Shaping a nanobody against a UspA domain

A phenylalanine on a loop marks one edge of the site on our target, a UspA domain-containing protein from Alicyclobacillus. The binder is a nanobody. All structures and binding effects here are computed, and none is measured.

Target: MERIVVAVDGSETRKLVSMVNTLMDRFEEAELIAIYVSPAETLRFGNVPEHYEQALVERLREHVTHTLWHRLGNRVQFYNERGHPVHTICRAAVKLGANLIVIGSHTQGAVDRMLLGSTSQGVVHRSEIPVLVVKES

Starting nanobody: QVQLQESGGGLVQAGGSLRLSCAASGNVSSINLAGWYRQAPGKEREFVAGILGRFTAYADSVKGRFTISRDNAKNTVYLQMNSLKPEDTAVYYCAATFYDTDPVYWGQGTQVTVSS

Predicted structure:
Amino acid sequence: MERIVVAVDGSETRKLVSMVNTLMDRFEEAELIAIYVSPAETLRFGNVPEHYEQALVERLREHVTHTLWHRLGNRVQFYNERGHPVHTICRAAVKLGANLIVIGSHTQGAVDRMLLGSTSQGVVHRSEIPVLVVKES
Amino acid sequence: QVQLQESGGGLVQAGGSLRLSCAASGNVSSINLAGWYRQAPGKEREFVAGILGRFTAYADSVKGRFTISRDNAKNTVYLQMNSLKPEDTAVYYCAATFYDTDPVYWGQGTQVTVSS
Repeated sequence: MERIVVAVDGSETRKLVSMVNTLMDRFEEAELIAIYVSPAETLRFGNVPEHYEQALVERLREHVTHTLWHRLGNRVQFYNERGHPVHTICRAAVKLGANLIVIGSHTQGAVDRMLLGSTSQGVVHRSEIPVLVVKES
Repeated sequence: QVQLQESGGGLVQAGGSLRLSCAASGNVSSINLAGWYRQAPGKEREFVAGILGRFTAYADSVKGRFTISRDNAKNTVYLQMNSLKPEDTAVYYCAATFYDTDPVYWGQGTQVTVSS
């Protein structure tokens, strides 16, 4: 195990973080790459600058590297790309040479009976790389 | 078809409060990146507040008075507006992206009018 990709969005649960920590402790030579996929279209309207979106992404980068996985030091990197979440996660994981994709399940509402949200379900369906889905109860 | 619907606008006296809601409907996943924008008469649309997961950002003009939040179970974004000023008078627009779609979706807007 040389490289693990984890999908992040700023709503990471303790279960997700704990599972990643377990993997990184077991695979001491592995690198962690946290990926956030920015919207394909900029949240731009008229002359509104996009620096607020960039500031939110920067806060996420800092959270990943200084809070969630501070203990990993230089073994953690943050990767951000604009696009469709499923397509971009799967393509970036291949490009980055990942051996594993870790992604949290995202369920919505009491009427959602699926164990997987649409992004995690899509990644499981599309990925050429093994996918570990962490249930977020 | 994904739709965003704003509500909670209206007329309020200066110093008052309003809570705007932005409910997502259609067959979509959870909200990814969301924000509130506003457009006053004769002015360009401007950023008010944004949210990504637990992280928030605000325009300087509203810091300390407005709070953006979200309820993932209801797929809804909120803007709590306190200590309202006449300068806050505008049409307020919600914008959001979802984990399972590419485009940014915009609501049709809700009018907020703050009287002196």

Numbering runs sequentially along each chain and follows no antibody scheme. Each candidate mutates the incumbent, the best nanobody so far, and is compared with it.

We begin with tyrosine in place of Ile51, a CDR2 residue that grazes target Leu56. The prediction is a large loss in affinity. No reliable pose emerges; the ring may disturb the nanobody's own packing.

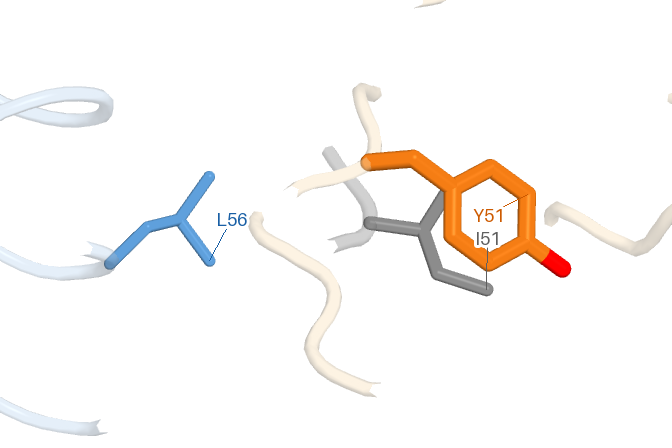
Tyrosine in place of Ile51 near target Leu56, with the old side chain gray, the new one orange and the target blue. Throughout, dashed lines are the polar contacts of just the one model drawn; the text goes by what most predictions agree on, which may be fewer bonds.

Next come tryptophan in place of Leu52, leucine in place of Ala57 and asparagine in place of Pro103. Leu52 rests on target Tyr36 and Leu56, Ala57 on Leu56, and Pro103 brushes target Glu41. With these in place, predicted binding falls sharply. The pose is uncertain, and the three effects cannot be separated.

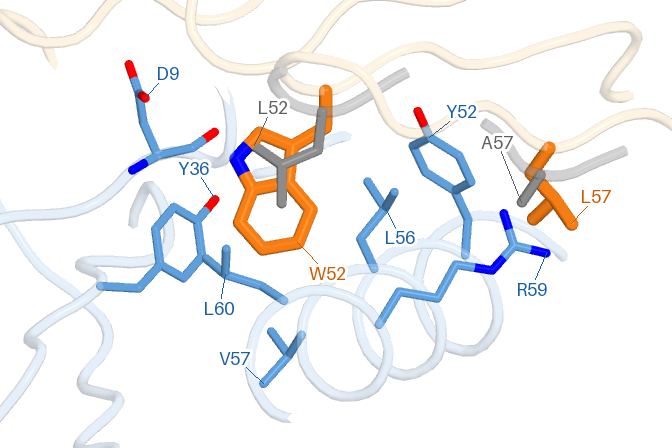
Tryptophan at 52 and leucine at 57, with target Tyr36, Tyr52 and Leu56.

Now take isoleucine in place of Val28, glutamate in place of Leu33 and alanine in place of Pro103. Val28 has no stable contact, Leu33 in CDR1 lies against target Glu53, and Pro103 skims Glu41. Modelled binding drops steeply. No dependable pose forms, perhaps because two negative charges would meet.

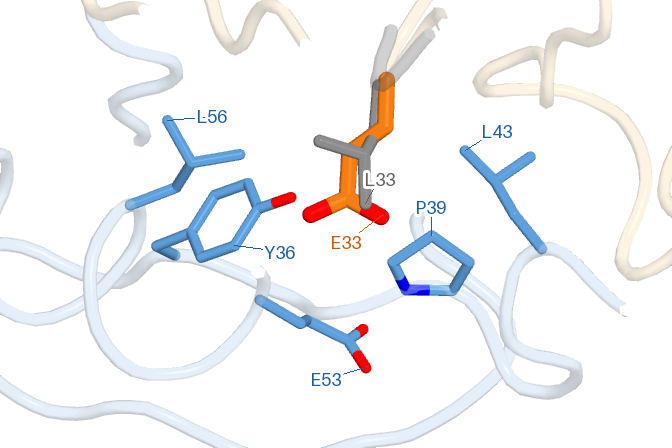
Glutamate in place of Leu33, with target Pro39, Leu43 and Glu53.

In CDR3, consider aspartate in place of Tyr99 and glycine in place of Asp102. Tyr99 hydrogen-bonds to target Asp9, while Asp102 lightly touches target Ala40, Glu41 and His84. Predicted binding is enhanced, and this becomes the incumbent. Asp99 makes a backbone hydrogen bond to target Thr119, though its charge lies near Asp9. Gly102 only grazes Ala40; removing an acid near Glu41 may help, but neither mutation is isolated.

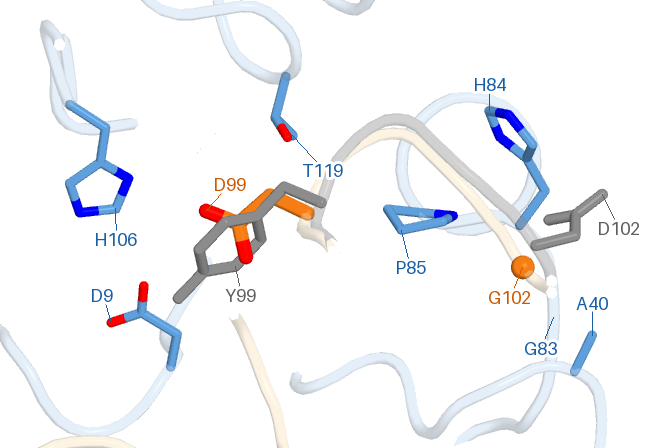
Aspartate at 99 and glycine at 102, with target Asp9, Ala40, His84 and Thr119.

The next candidate has only glutamate in place of Leu33, which now contacts target Pro39, Leu43 and Glu53. This greatly weakens predicted affinity. Again there is no credible pose, so this mutation could by itself explain the earlier triple's loss. A carboxylate probably suits neither the nonpolar neighbors nor the acidic one.

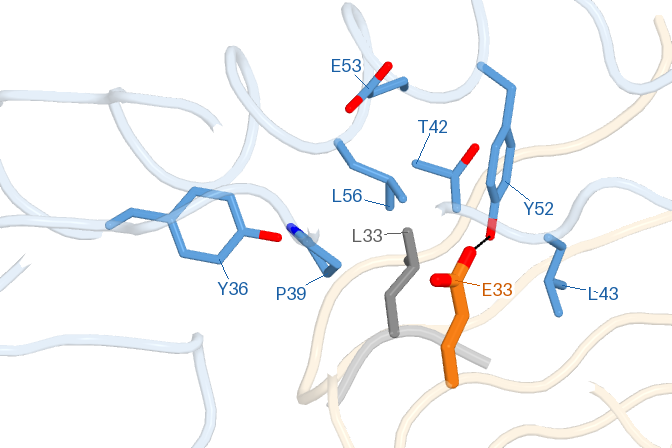
Glutamate in place of Leu33, amid target Pro39, Leu43 and Glu53.

Consider phenylalanine in place of Leu52, arginine in place of Phe55 and leucine in place of Ala95. Leu52 meets target Tyr36, Leu56 and Val57; Phe55 covers target Gly10, Arg59, Leu60 and His63; Ala95 has no lasting contact. The computed result is a large loss. The pose is unresolved, though crowding at 52 or repulsion from Arg59 is plausible.

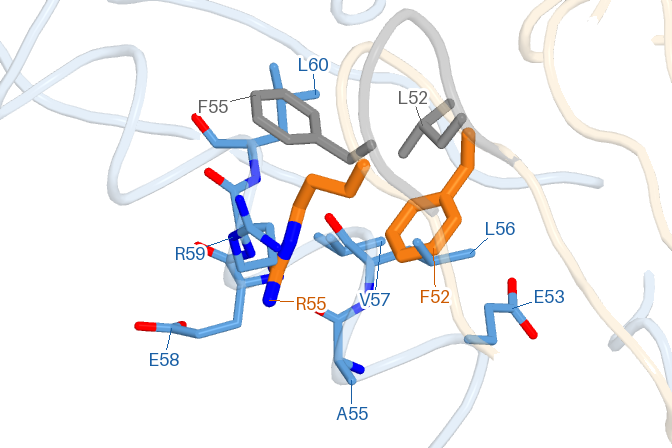
Phenylalanine at 52 and arginine at 55, overlaid on the earlier pose beside target Leu56, Val57, Arg59 and Leu60.

Another candidate has tyrosine in place of Phe55, on that same patch, and aspartate in place of Gly102, beside target Ala40. With both present, predicted binding falls far. Yet Tyr55 keeps the ring's contacts and adds a hydrogen bond to target His63, while Asp102 packs against Ala40. The contacts do not explain the loss, though the restored acid is a suspect.

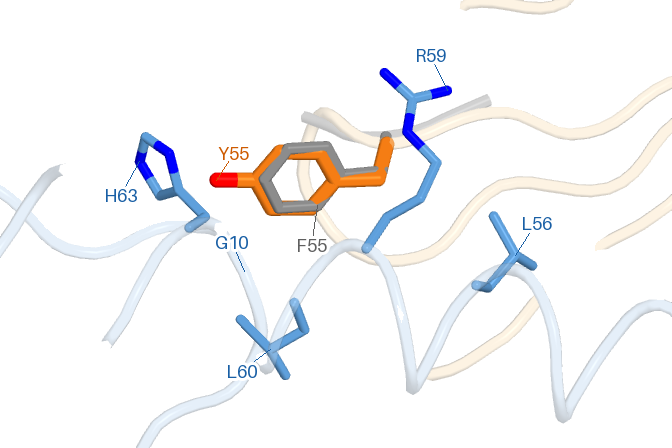
Tyrosine in place of Phe55, with target Gly10, Arg59, Leu60 and His63.

Now try leucine in place of Ser29, tryptophan in place of Ile51 and alanine in place of Thr97. Ser29 makes a backbone hydrogen bond to target Gln108, Ile51 grazes Leu56, and Thr97 rests on target Pro39. Modelled binding drops heavily. The nanobody shifts, positions 29 and 97 lose their contacts, and hydrogen bonds to target Tyr36 and Glu12 disappear. Bulk at 51 may again be involved.

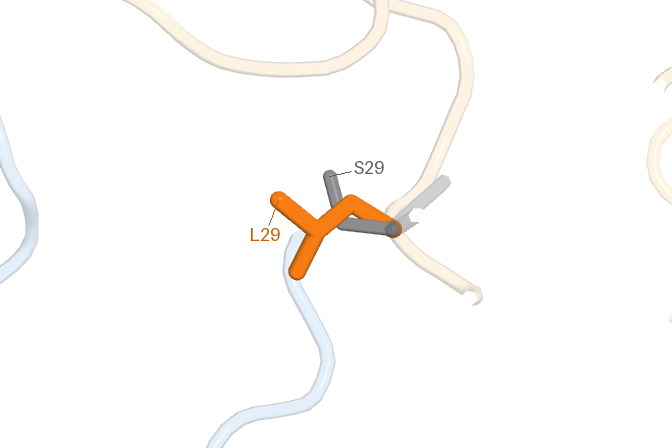
Leucine in place of Ser29, with the old binder overlaid on the new pose and no target residue near enough to draw.

Take leucine in place of Arg54, a CDR2 residue that hydrogen-bonds to the backbone of target Gly10 and Glu12 and leans on His63. Predicted binding is diminished. Leu54 keeps only the backbone-to-backbone bond with Gly10, presumably because a hydrocarbon side chain cannot donate hydrogen bonds.

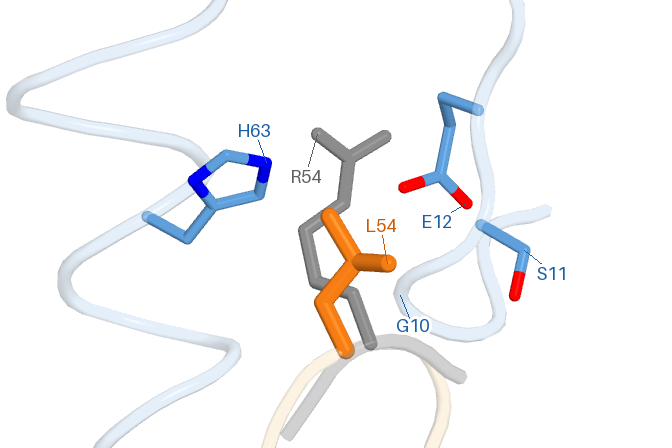
Leucine in place of Arg54, with target Gly10, Glu12 and His63.

Next we have phenylalanine in place of Asn32, glutamine in place of Phe55 and isoleucine in place of Ala59. Asn32 hydrogen-bonds to target Tyr36, Phe55 covers the patch around Leu60, and Ala59 skims target Tyr52. This severely weakens predicted affinity. No trustworthy pose results; losing either the hydrogen bond or the ring could contribute.

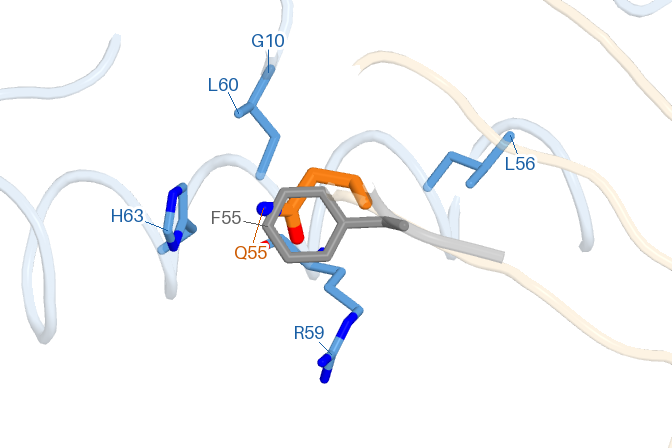
Glutamine in place of Phe55, with target Arg59, Leu60 and His63.

Consider leucine in place of Ala57, serine in place of Asp100 and arginine in place of Pro103. Ala57 touches target Leu56, Asp100 contacts target His84 and Ser118, and Pro103 brushes Glu41. The prediction is a gain in affinity, giving a new incumbent. Leu57 spans target Tyr52 and Leu56, Ser100 keeps a backbone bond to His84, and Arg103 lies against Glu41. Added nonpolar contact and a more positive CDR3 may both help. Leu57 also appeared in an earlier loss, so its companions evidently matter.

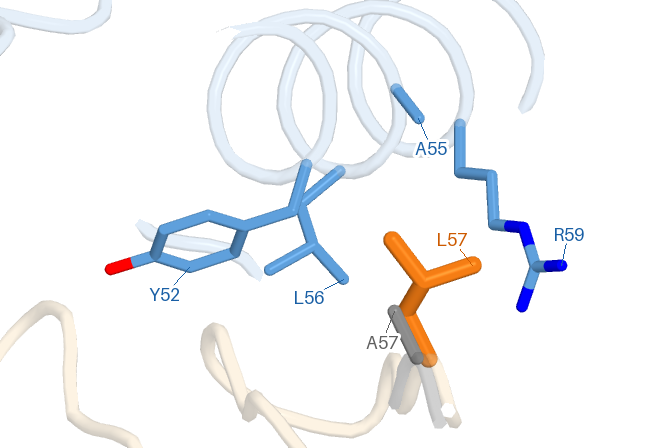
Leucine in place of Ala57, with target Tyr52 and Leu56.

Now comes tryptophan in place of Phe55, which sits on target Arg59, Leu60 and His63. With it, predicted binding falls sharply. Trp55 misses Leu60, and neighboring Arg54 loses its hydrogen bonds to target Gly10 and Glu12. The larger ring seems to dislodge that part of the loop.

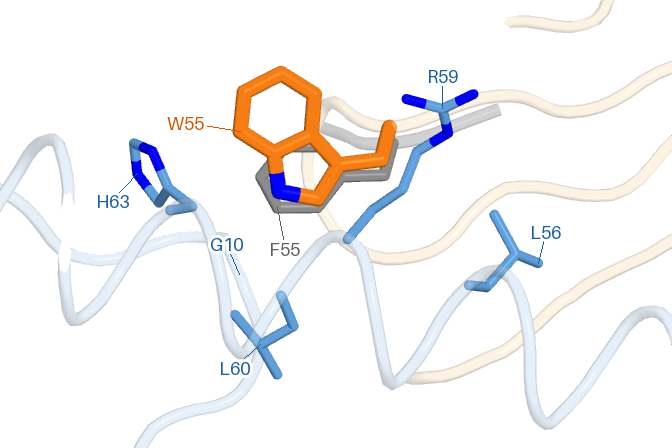
Tryptophan in place of Phe55, with target Gly10, Arg59, Leu60 and His63.

In CDR1, try glycine in place of Ser29, now hydrogen-bonded to target Ser118. Modelled binding rises, and the mutation is kept. Gly29 only brushes Ser118, but binder Asp99 gains a hydrogen bond to target Thr119. Perhaps the extra room lets the neighboring CDR3 settle.

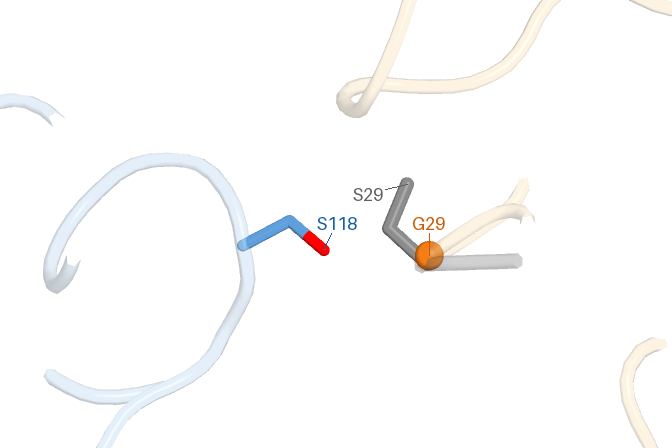
Glycine in place of Ser29, beside target Ser118.

Take isoleucine in place of Ala95, which grazes target Leu43 from the base of CDR3. Predicted binding is roughly preserved, and the incumbent stays. Ile95 presses against Leu43, but hydrogen bonds from binder Asn32 to target Tyr36 and from binder Tyr37 to target Tyr52 vanish. The effects may cancel.

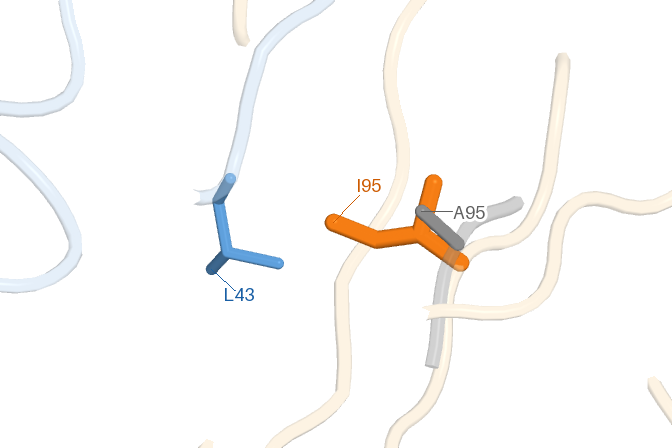
Isoleucine in place of Ala95, beside target Leu43.

Consider serine in place of Thr97, which rests on target Pro39. This improves predicted affinity and becomes the incumbent. Ser97 still meets Pro39, while binder Asn32 and Arg70 gain hydrogen bonds to the backbone of target Val37 and to target Ser11, respectively. CDR3 loses backbone bonds to target Thr119 and Glu41. Dropping a methyl group may allow closer seating.

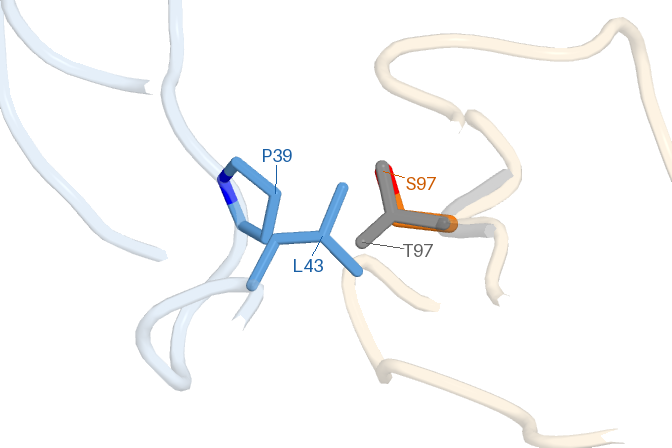
Serine in place of Thr97, with target Pro39 and Leu43.

Now take alanine in place of Ser97, on target Pro39, and arginine in place of Ser100, backbone-bonded to target His84. The computed affinity shows essentially no change, so neither is kept. Both contacts persist, and Arg100 also reaches target Ser118. Neither contact appears to need a hydroxyl.

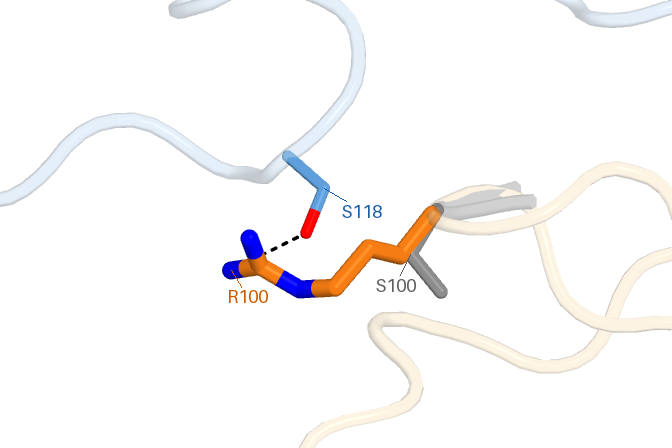
Arginine in place of Ser100, beside target Ser118.

The best design overall carries Gly29, Leu57, Ser97, Asp99, Ser100, Gly102 and Arg103. It is predicted to bind far better than the start, with a confidently modelled interface.

Final nanobody: QVQLQESGGGLVQAGGSLRLSCAASGNVGSINLAGWYRQAPGKEREFVAGILGRFTLYADSVKGRFTISRDNAKNTVYLQMNSLKPEDTAVYYCAASFDSTGRVYWGQGTQVTVSS

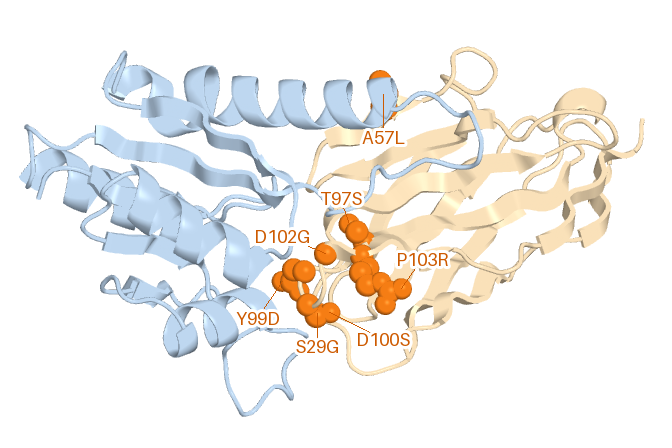
The final complex, with the target pale blue, the binder pale orange and the mutated side chains as orange spheres.

What does this target want? The predictions favor well-fitted nonpolar side chains: binder Leu33 against target Pro39 and Leu43, Leu52 and Leu57 around target Leu56, and Phe55 on target Leu60. Binder Arg54 supplies hydrogen bonds to the target's Gly10 loop, and Asn32 to target Tyr36. The target's loop phenylalanine, Phe45, nestles against the unmutated framework residues Tyr37, Arg45 and Trp106.

The predictions also favor small residues at binder positions 29 and 97 and, on evidence from combined mutations, Asp99 near target Thr119 with Gly102 and Arg103 near target Glu41. They argue against an acid at 33, an aromatic ring at 51, leucine at 54 and tryptophan at 55. Less certainly, they discourage rings at 52, polar replacements at 55 and an acid at 102.